An arginine on a helix of the target, with leucines, alanines and a tryptophan nearby, marks this site on a phage-related protein from Xanthomonadaceae. The binder is a 68-residue minibinder with an N-terminal loop and two helices. All structures and binding effects here are computed predictions, not laboratory measurements.

Target sequence: MRLRLLTSGQWQVAALIDDRDRCEVLEALNALAANKQTEATAAGFRVWWEQIPAEGPRQLSDAVYHRVDAKNEIYEFCKRAHRVLCFEAGGRLIVCSHVMPKGTQKTPKKEVERAVKLKKEYERALVNGGVEIVEDDE

Starting binder: QRRRFPLGPNAQIPFLERYIAELERELAALRASGASEKAIRNAEHELEAAQRLLEKAKEYAEEEEEEQ

Here is the predicted structure of the unmutated complex.
Amino acid sequence: MRLRLLTSGQWQVAALIDDRDRCEVLEALNALAANKQTEATAAGFRVWWEQIPAEGPRQLSDAVYHRVDAKNEIYEFCKRAHRVLCFEAGGRLIVCSHVMPKGTQKTPKKEVERAVKLKKEYERALVNGGVEIVEDDE
Amino acid sequence: QRRRFPLGPNAQIPFLERYIAELERELAALRASGASEKAIRNAEHELEAAQRLLEKAKEYAEEEEEEQ
Repeated sequence: MRLRLLTSGQWQVAALIDDRDRCEVLEALNALAANKQTEATAAGFRVWWEQIPAEGPRQLSDAVYHRVDAKNEIYEFCKRAHRVLCFEAGGRLIVCSHVMPKGTQKTPKKEVERAVKLKKEYERALVNGGVEIVEDDE
Repeated sequence: QRRRFPLGPNAQIPFLERYIAELERELAALRASGASEKAIRNAEHELEAAQRLLEKAKEYAEEEEEEQ
């Protein structure tokens, strides 16, 4: 399993690179950044990820970062009209599942289940020694 | 022209500068509307965090140039 490093501060934030060498989370963030209506949302996620304190993202306010599934410990970052579903992977690493609009309702069960599936795939890959974090080339 | 989510420090600078300008406008609007002390302080905190990150990005960009 390969993960794209999105930001690195006291904690790392990364996202899945798929079998086609695409990072859905990065593509979604690029789409937000490319539109003037949503550029501030993308910038806000970056600022929050870069300033995650050493103690972890749970030190951020509940408006910014909160749990959406207690059983599997799925969390989300919220900025304006968007959410990024994620989990804490250990070793000061956050793995993002996907970006979604908030819409008019709470995070749908199907979106939480998608993040849970990725978390289980990550855990399996970790046991097999098959997790690589890909950093950006200068 | 092409606005992307920055992965490196040089790409971060204009991205953060635009974000800071928007945060300044939002903070000014909160103050003018008589928003709560908590709402104003939260907006100030977010602005300060973005400013610190911009300063850090500029420092990294300068260090890279000197190492060349």

Each design is compared with the baseline, the best binder so far. Replaced residues belong to the binder, and the partners they touch belong to the target.

## Design 1

L16I, R18W and E22D alter the first helix, where Leu16 grazes Val47, and Arg18 and Glu22 form salt bridges with Glu39 and Arg80. Introducing them decreases predicted affinity. No reliable pose emerges, perhaps because tryptophan has no charge and aspartate has less reach.

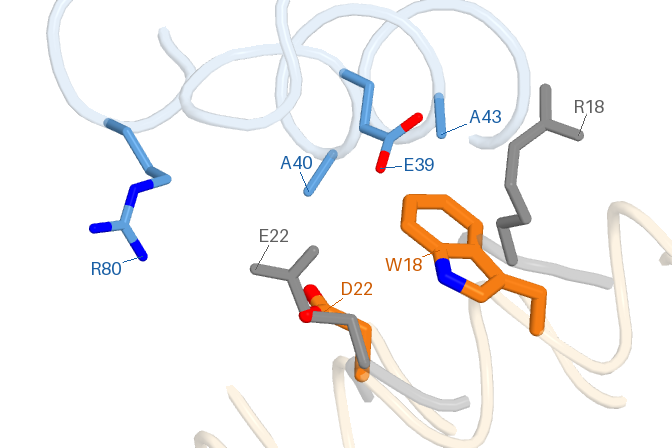
R18W and E22D near target Glu39 and Arg80, with old side chains gray, new ones orange and target residues blue. Dashes in these pictures mark polar contacts in a single prediction; the description keeps to bonds found in a majority of the models.

## Design 2

Consider L7I, F15Y and Y19I. Leu7 touches Leu6, Leu26 and Asp136; Phe15 rests against Glu39, Ala42 and Ala43; Tyr19 covers Ala40, Ala43, Gly44 and Val47 and hydrogen-bonds to Lys79. Predicted affinity is sharply lowered, and the pose becomes uncertain. Losing the broad ring and hydroxyl of Tyr19 may contribute.

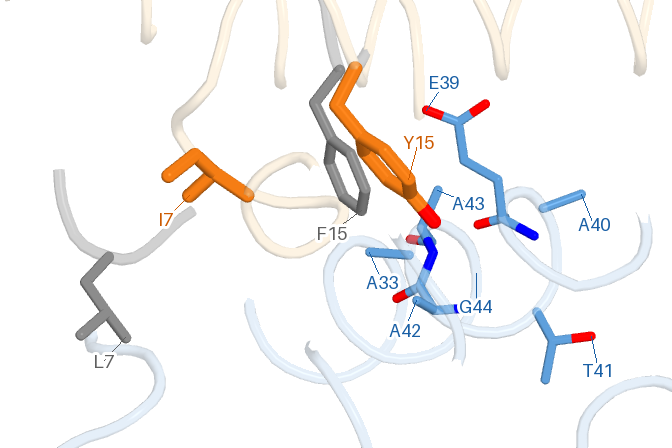
L7I and F15Y laid onto the earlier pose, near target Ala33 and Glu39 through Gly44.

## Design 3

P6L replaces a loop proline whose backbone hydrogen-bonds to Arg46. Incorporating it greatly reduces predicted affinity. The binder cannot be placed with confidence, which suggests that proline's rigidity holds the loop in a useful shape.

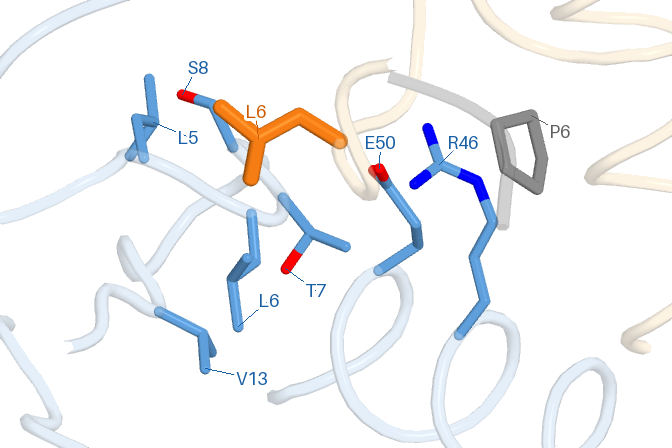
P6L laid onto the earlier pose, near target Leu6, Thr7 and Arg46.

## Design 4

A50V enlarges a second-helix alanine that just brushes Val47. It yields a binder predicted to grip less firmly than the baseline, with no dependable pose. Valine may crowd this spot, and its branching suits a helix less well.

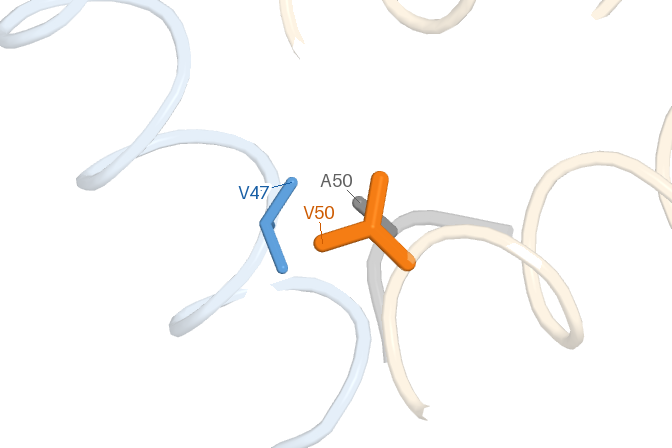
A50V beside target Val47.

## Design 5

R3Y and F5W change the loop. Arg3 touches Lys36, forms a salt bridge with Glu39 and bonds backbone to backbone with Ala34. Phe5 lies among Leu26, Leu29, Asn30, Ala42, Arg46 and Trp49. With both replacements, predicted binding comes out about equal to the baseline, and neither is kept.

The pose shifts, leaving Tyr3 only faint contacts, while Trp5 meets Thr7, Leu26, Leu29, Arg46 and Trp49. Binder Arg4 gains a salt bridge with Asp137 and binder Leu7 loses contacts, so gains and losses may cancel.

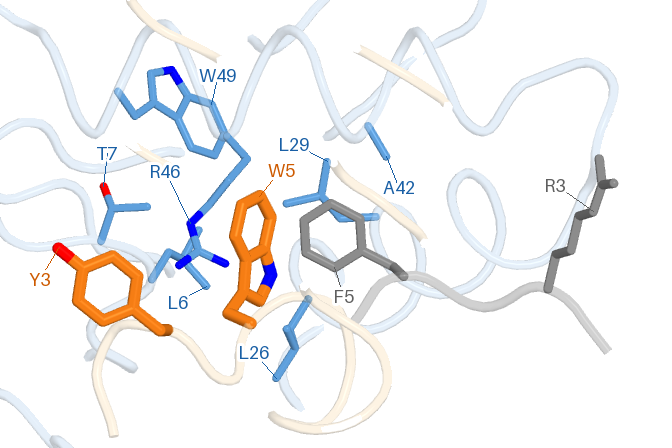
F5W and R3Y near target Leu26, Leu29, Arg46 and Trp49, with the old binder laid onto the new pose.

## Design 6

R3H and E22K replace the salt-bridge partners of Glu39 and Arg80. Introducing them decreases predicted affinity steeply and leaves no trustworthy pose. Position 3 already tolerates tyrosine in design 5, so suspicion falls more on Lys22, which could repel Arg80.

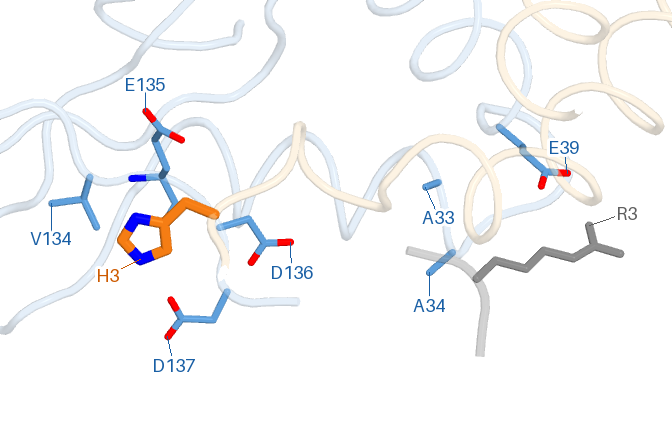
R3H laid onto the earlier pose, near target Ala33, Ala34 and Glu39.

## Design 7

Consider Q12F, F15M and A50L. Gln12 hydrogen-bonds to Arg46, Phe15 lies against Glu39, Ala42 and Ala43, and Ala50 skims Val47. Predicted affinity is much lower, and the pose is unresolved. A lost hydrogen bond or added bulk at position 50 could be responsible.

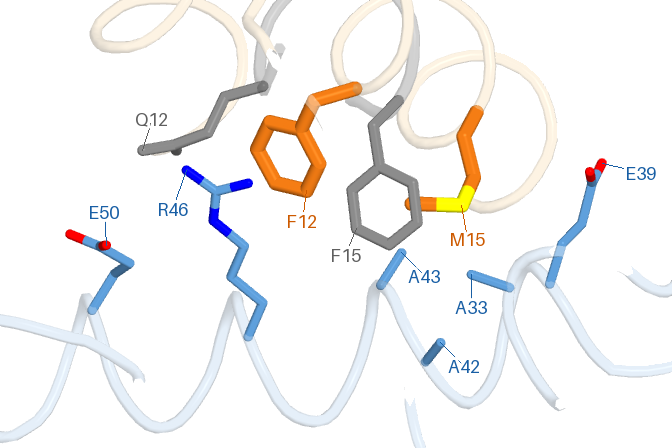
F15M and Q12F near target Glu39, Ala42, Ala43 and Arg46.

## Design 8

F15I exchanges the ring against Glu39, Ala42 and Ala43 for a branched aliphatic side chain. Incorporating it greatly boosts predicted affinity, and this becomes the baseline.

Ile15 touches Ala33 and Glu39, and the pose shifts. In the binder's loop, Arg4 and Leu7 gain backbone hydrogen bonds to Arg46 and Asn30, and Pro6 meets Leu29, while Arg3 loses Glu39 and Phe5 loses Leu26. The smaller side chain probably lets the binder settle more comfortably against this alanine-rich surface.

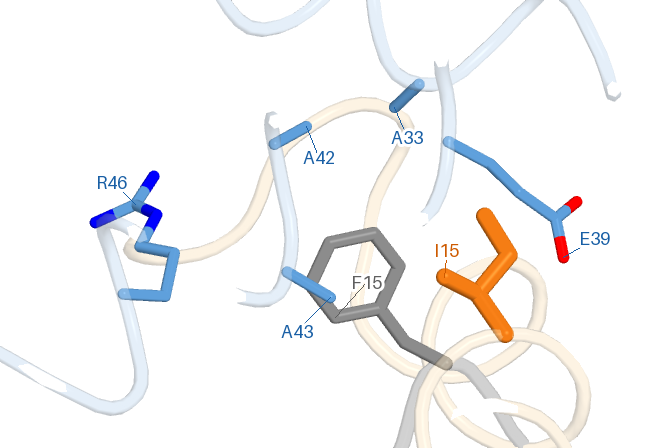
F15I near target Ala33, Glu39, Ala42 and Ala43.

## Design 9

R2F and L53D replace an arginine paired with Glu135 and a leucine lying against Arg46 and Val47. They yield a binder predicted to grip far less firmly, with no settled pose. Removing a salt bridge and putting a charge beside valine are both plausible costs.

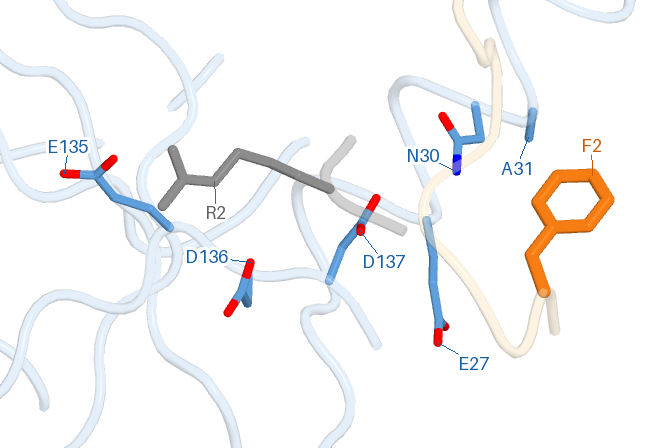
R2F laid onto the earlier pose, near target Asn30, Glu135 and Asp137.

## Design 10

R4N, R18K and E22T alter the salt-bridge partners of Glu135, Glu39 and Arg80, respectively; the backbone of Arg4 also bonds to Arg46. With these replacements, predicted binding comes out far weaker than the baseline. The pose is uncertain, and although lost charge pairing may matter, no single replacement can be blamed.

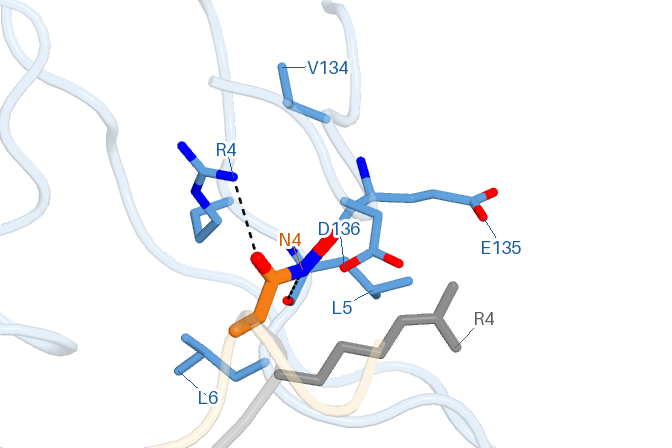
R4N near target Leu5, Leu6 and Glu135.

## Design 11

L53W and K56Q change the second helix, where Leu53 touches Arg46 and Val47 and Lys56 pairs with Glu50. Introducing them strongly decreases predicted affinity, and no credible pose remains. Tryptophan may be too large here, and neutral glutamine cannot keep the salt bridge.

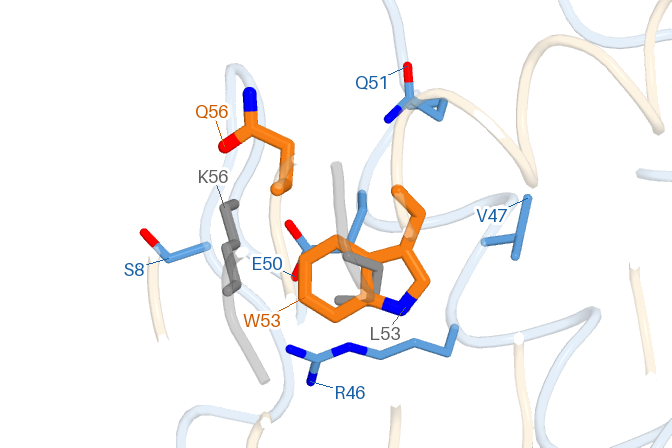
L53W and K56Q near target Arg46, Val47 and Glu50.

## Design 12

Consider R18N. Arg18 forms a salt bridge with Glu39 but also sits near the like-charged Lys36. Predicted affinity is sharply lowered. Asn18 hardly reaches Glu39, suggesting that the bridge outweighs any repulsion from Lys36.

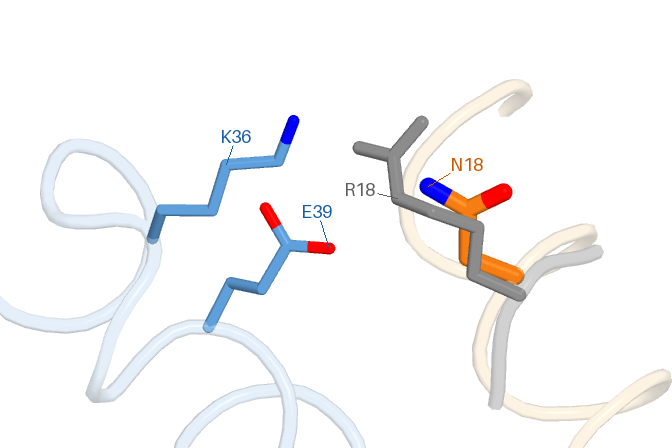
R18N beside target Lys36 and Glu39.

## Design 13

R4F, I15E and R52K come together. Arg4 bonds to Arg46 and Glu135, Ile15 touches Ala33 and Glu39, and Arg52 pairs with Glu50. Incorporating them greatly reduces predicted affinity and leaves the pose undetermined. One likely cost is placing acidic Glu15 next to the target's Glu39.

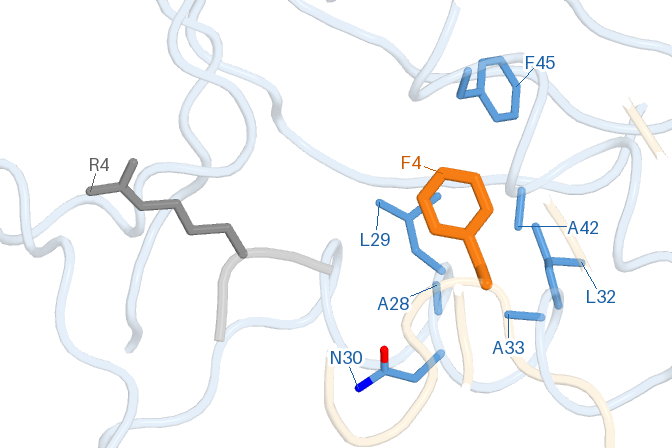
R4F laid onto the earlier pose, near target Leu29, Asn30 and Ala33.

## Design 14

R4S, F5W and E46N span the loop and second helix. Arg4 bonds to Arg46 and Glu135, Phe5 now only grazes Arg46, and binder Glu46 hydrogen-bonds to Trp48. The combination yields a binder predicted to grip more firmly, and all three enter the baseline.

Ser4 has no lasting contact, Trp5 rests against Arg46, and Asn46 hydrogen-bonds to Gln51. Binder Leu53 gains Glu50, while binder Ala50 leaves Val47. The larger ring and new hydrogen bonding may outweigh the lost salt bridge, but their shares cannot be separated.

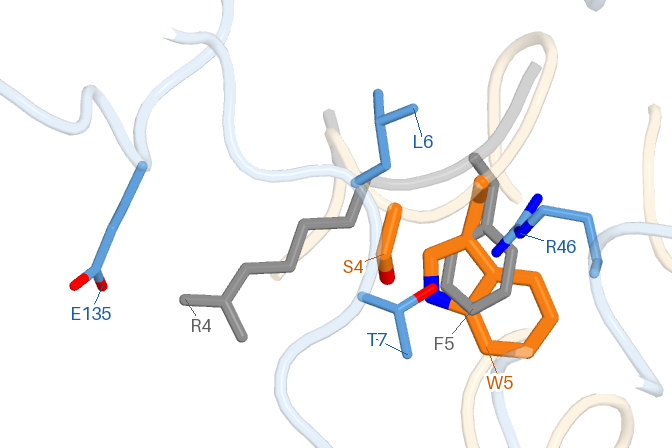
R4S and F5W near target Leu6, Thr7, Arg46 and Glu135.

## Design 15

W5P replaces the indole resting against Arg46. With it, predicted binding comes out far weaker than the baseline. Pro5 makes no persistent contact, the pose shifts, and binder Leu7 loses its backbone bond to Asn30. Proline probably both removes useful surface and bends the loop unfavorably.

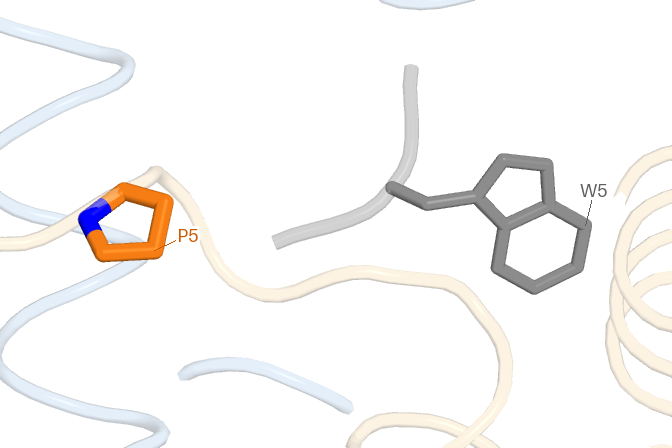
W5P with the old binder laid onto the new pose, and no target residue near enough to draw.

## Design 16

E22R, A49V and L53V affect both helices. Glu22 pairs with Arg80, Ala49 touches Glu50 and Gln51, and Leu53 meets Arg46, Val47 and Glu50. Introducing them decreases predicted affinity steeply, with no convincing pose. Arg22 could repel Arg80, and Val53 may be too short to keep leucine's contacts.

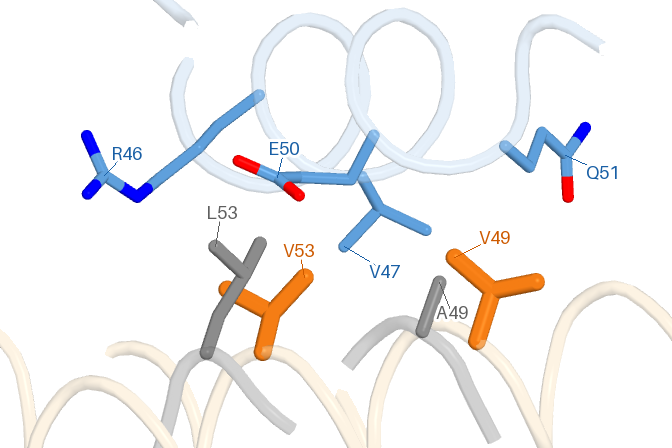
L53V and A49V near target Arg46, Val47, Glu50 and Gln51.

## Design 17

Consider A21P and A49T. Ala21 has no regular contact with the target, while Ala49 touches Glu50 and Gln51. Predicted affinity is raised, and both join the baseline.

Pro21 stays off the target, while Thr49 touches Val47 and Glu50 and hydrogen-bonds to Gln51. Binder Arg2 also gains Leu5, and binder Asn46 gains Val47. Threonine's methyl and hydroxyl seem suited to this mixed surface, though an indirect effect of the proline cannot be excluded.

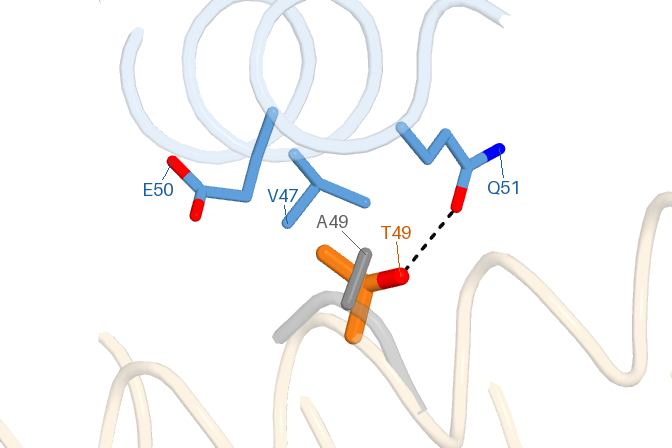
A49T beside target Val47, Glu50 and Gln51.

## Design 18

N46D puts a charge on the asparagine that touches Val47 and bonds to Gln51 through side chain and backbone. Incorporating it does not appreciably alter predicted affinity, so the baseline keeps asparagine. Asp46 loses the backbone bond but retains the other contacts, probably because it is similar in shape and also accepts hydrogen bonds.

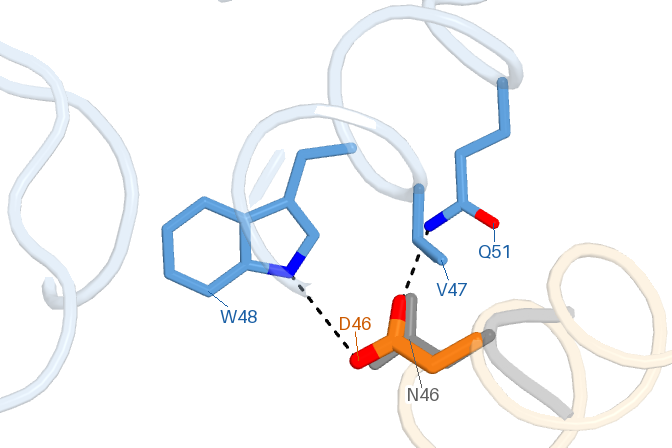
N46D near target Val47, Trp48 and Gln51.

## What the target wants

The best binder is design 17, carrying R4S, F5W, F15I, A21P, E46N and A49T. It is predicted to bind far more strongly than the starting binder, with a confidently modelled interface.

Final binder: QRRSWPLGPNAQIPILERYIPELERELAALRASGASEKAIRNAEHNLETAQRLLEKAKEYAEEEEEEQ

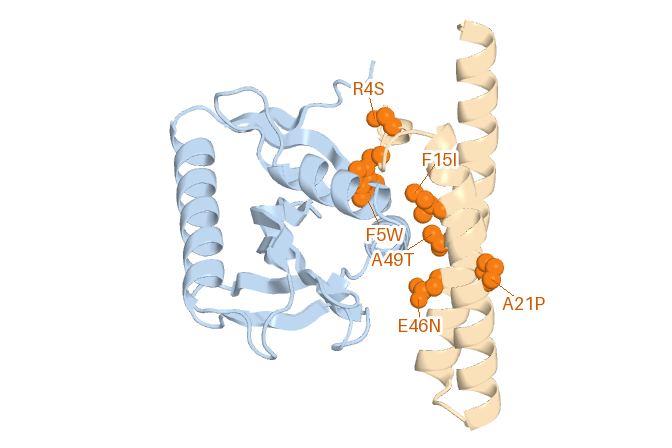
The final complex, with the target pale blue, the binder pale orange and side chains that differ from the start as orange spheres.

In the binder's loop, the predictions favor a large aromatic at position 5, where tryptophan ends up against the target's Leu26, Leu29, Arg46 and Trp49, followed by proline at 6. Binder Leu7 lies against Asn30, Ala33 and Ala34, and binder Arg2 pairs with Glu135.

On the first helix, they favor isoleucine over phenylalanine at 15 and a long, positive side chain at 18 to reach the target's Glu39. Binder Tyr19 covers the surface from Ala40 to Val47 and bonds to Lys79. On the second helix, they favor small polar residues at 46 and 49 facing the target's Gln51, leucine at 53 against Val47, and lysine at 56 opposite Glu50.

The clearest things to avoid, each tested alone, are proline at 5, leucine at 6, asparagine at 18 and valine at 50. Every design that replaces binder Glu22 or Leu53 is also predicted to bind more weakly, though those replacements always come with others.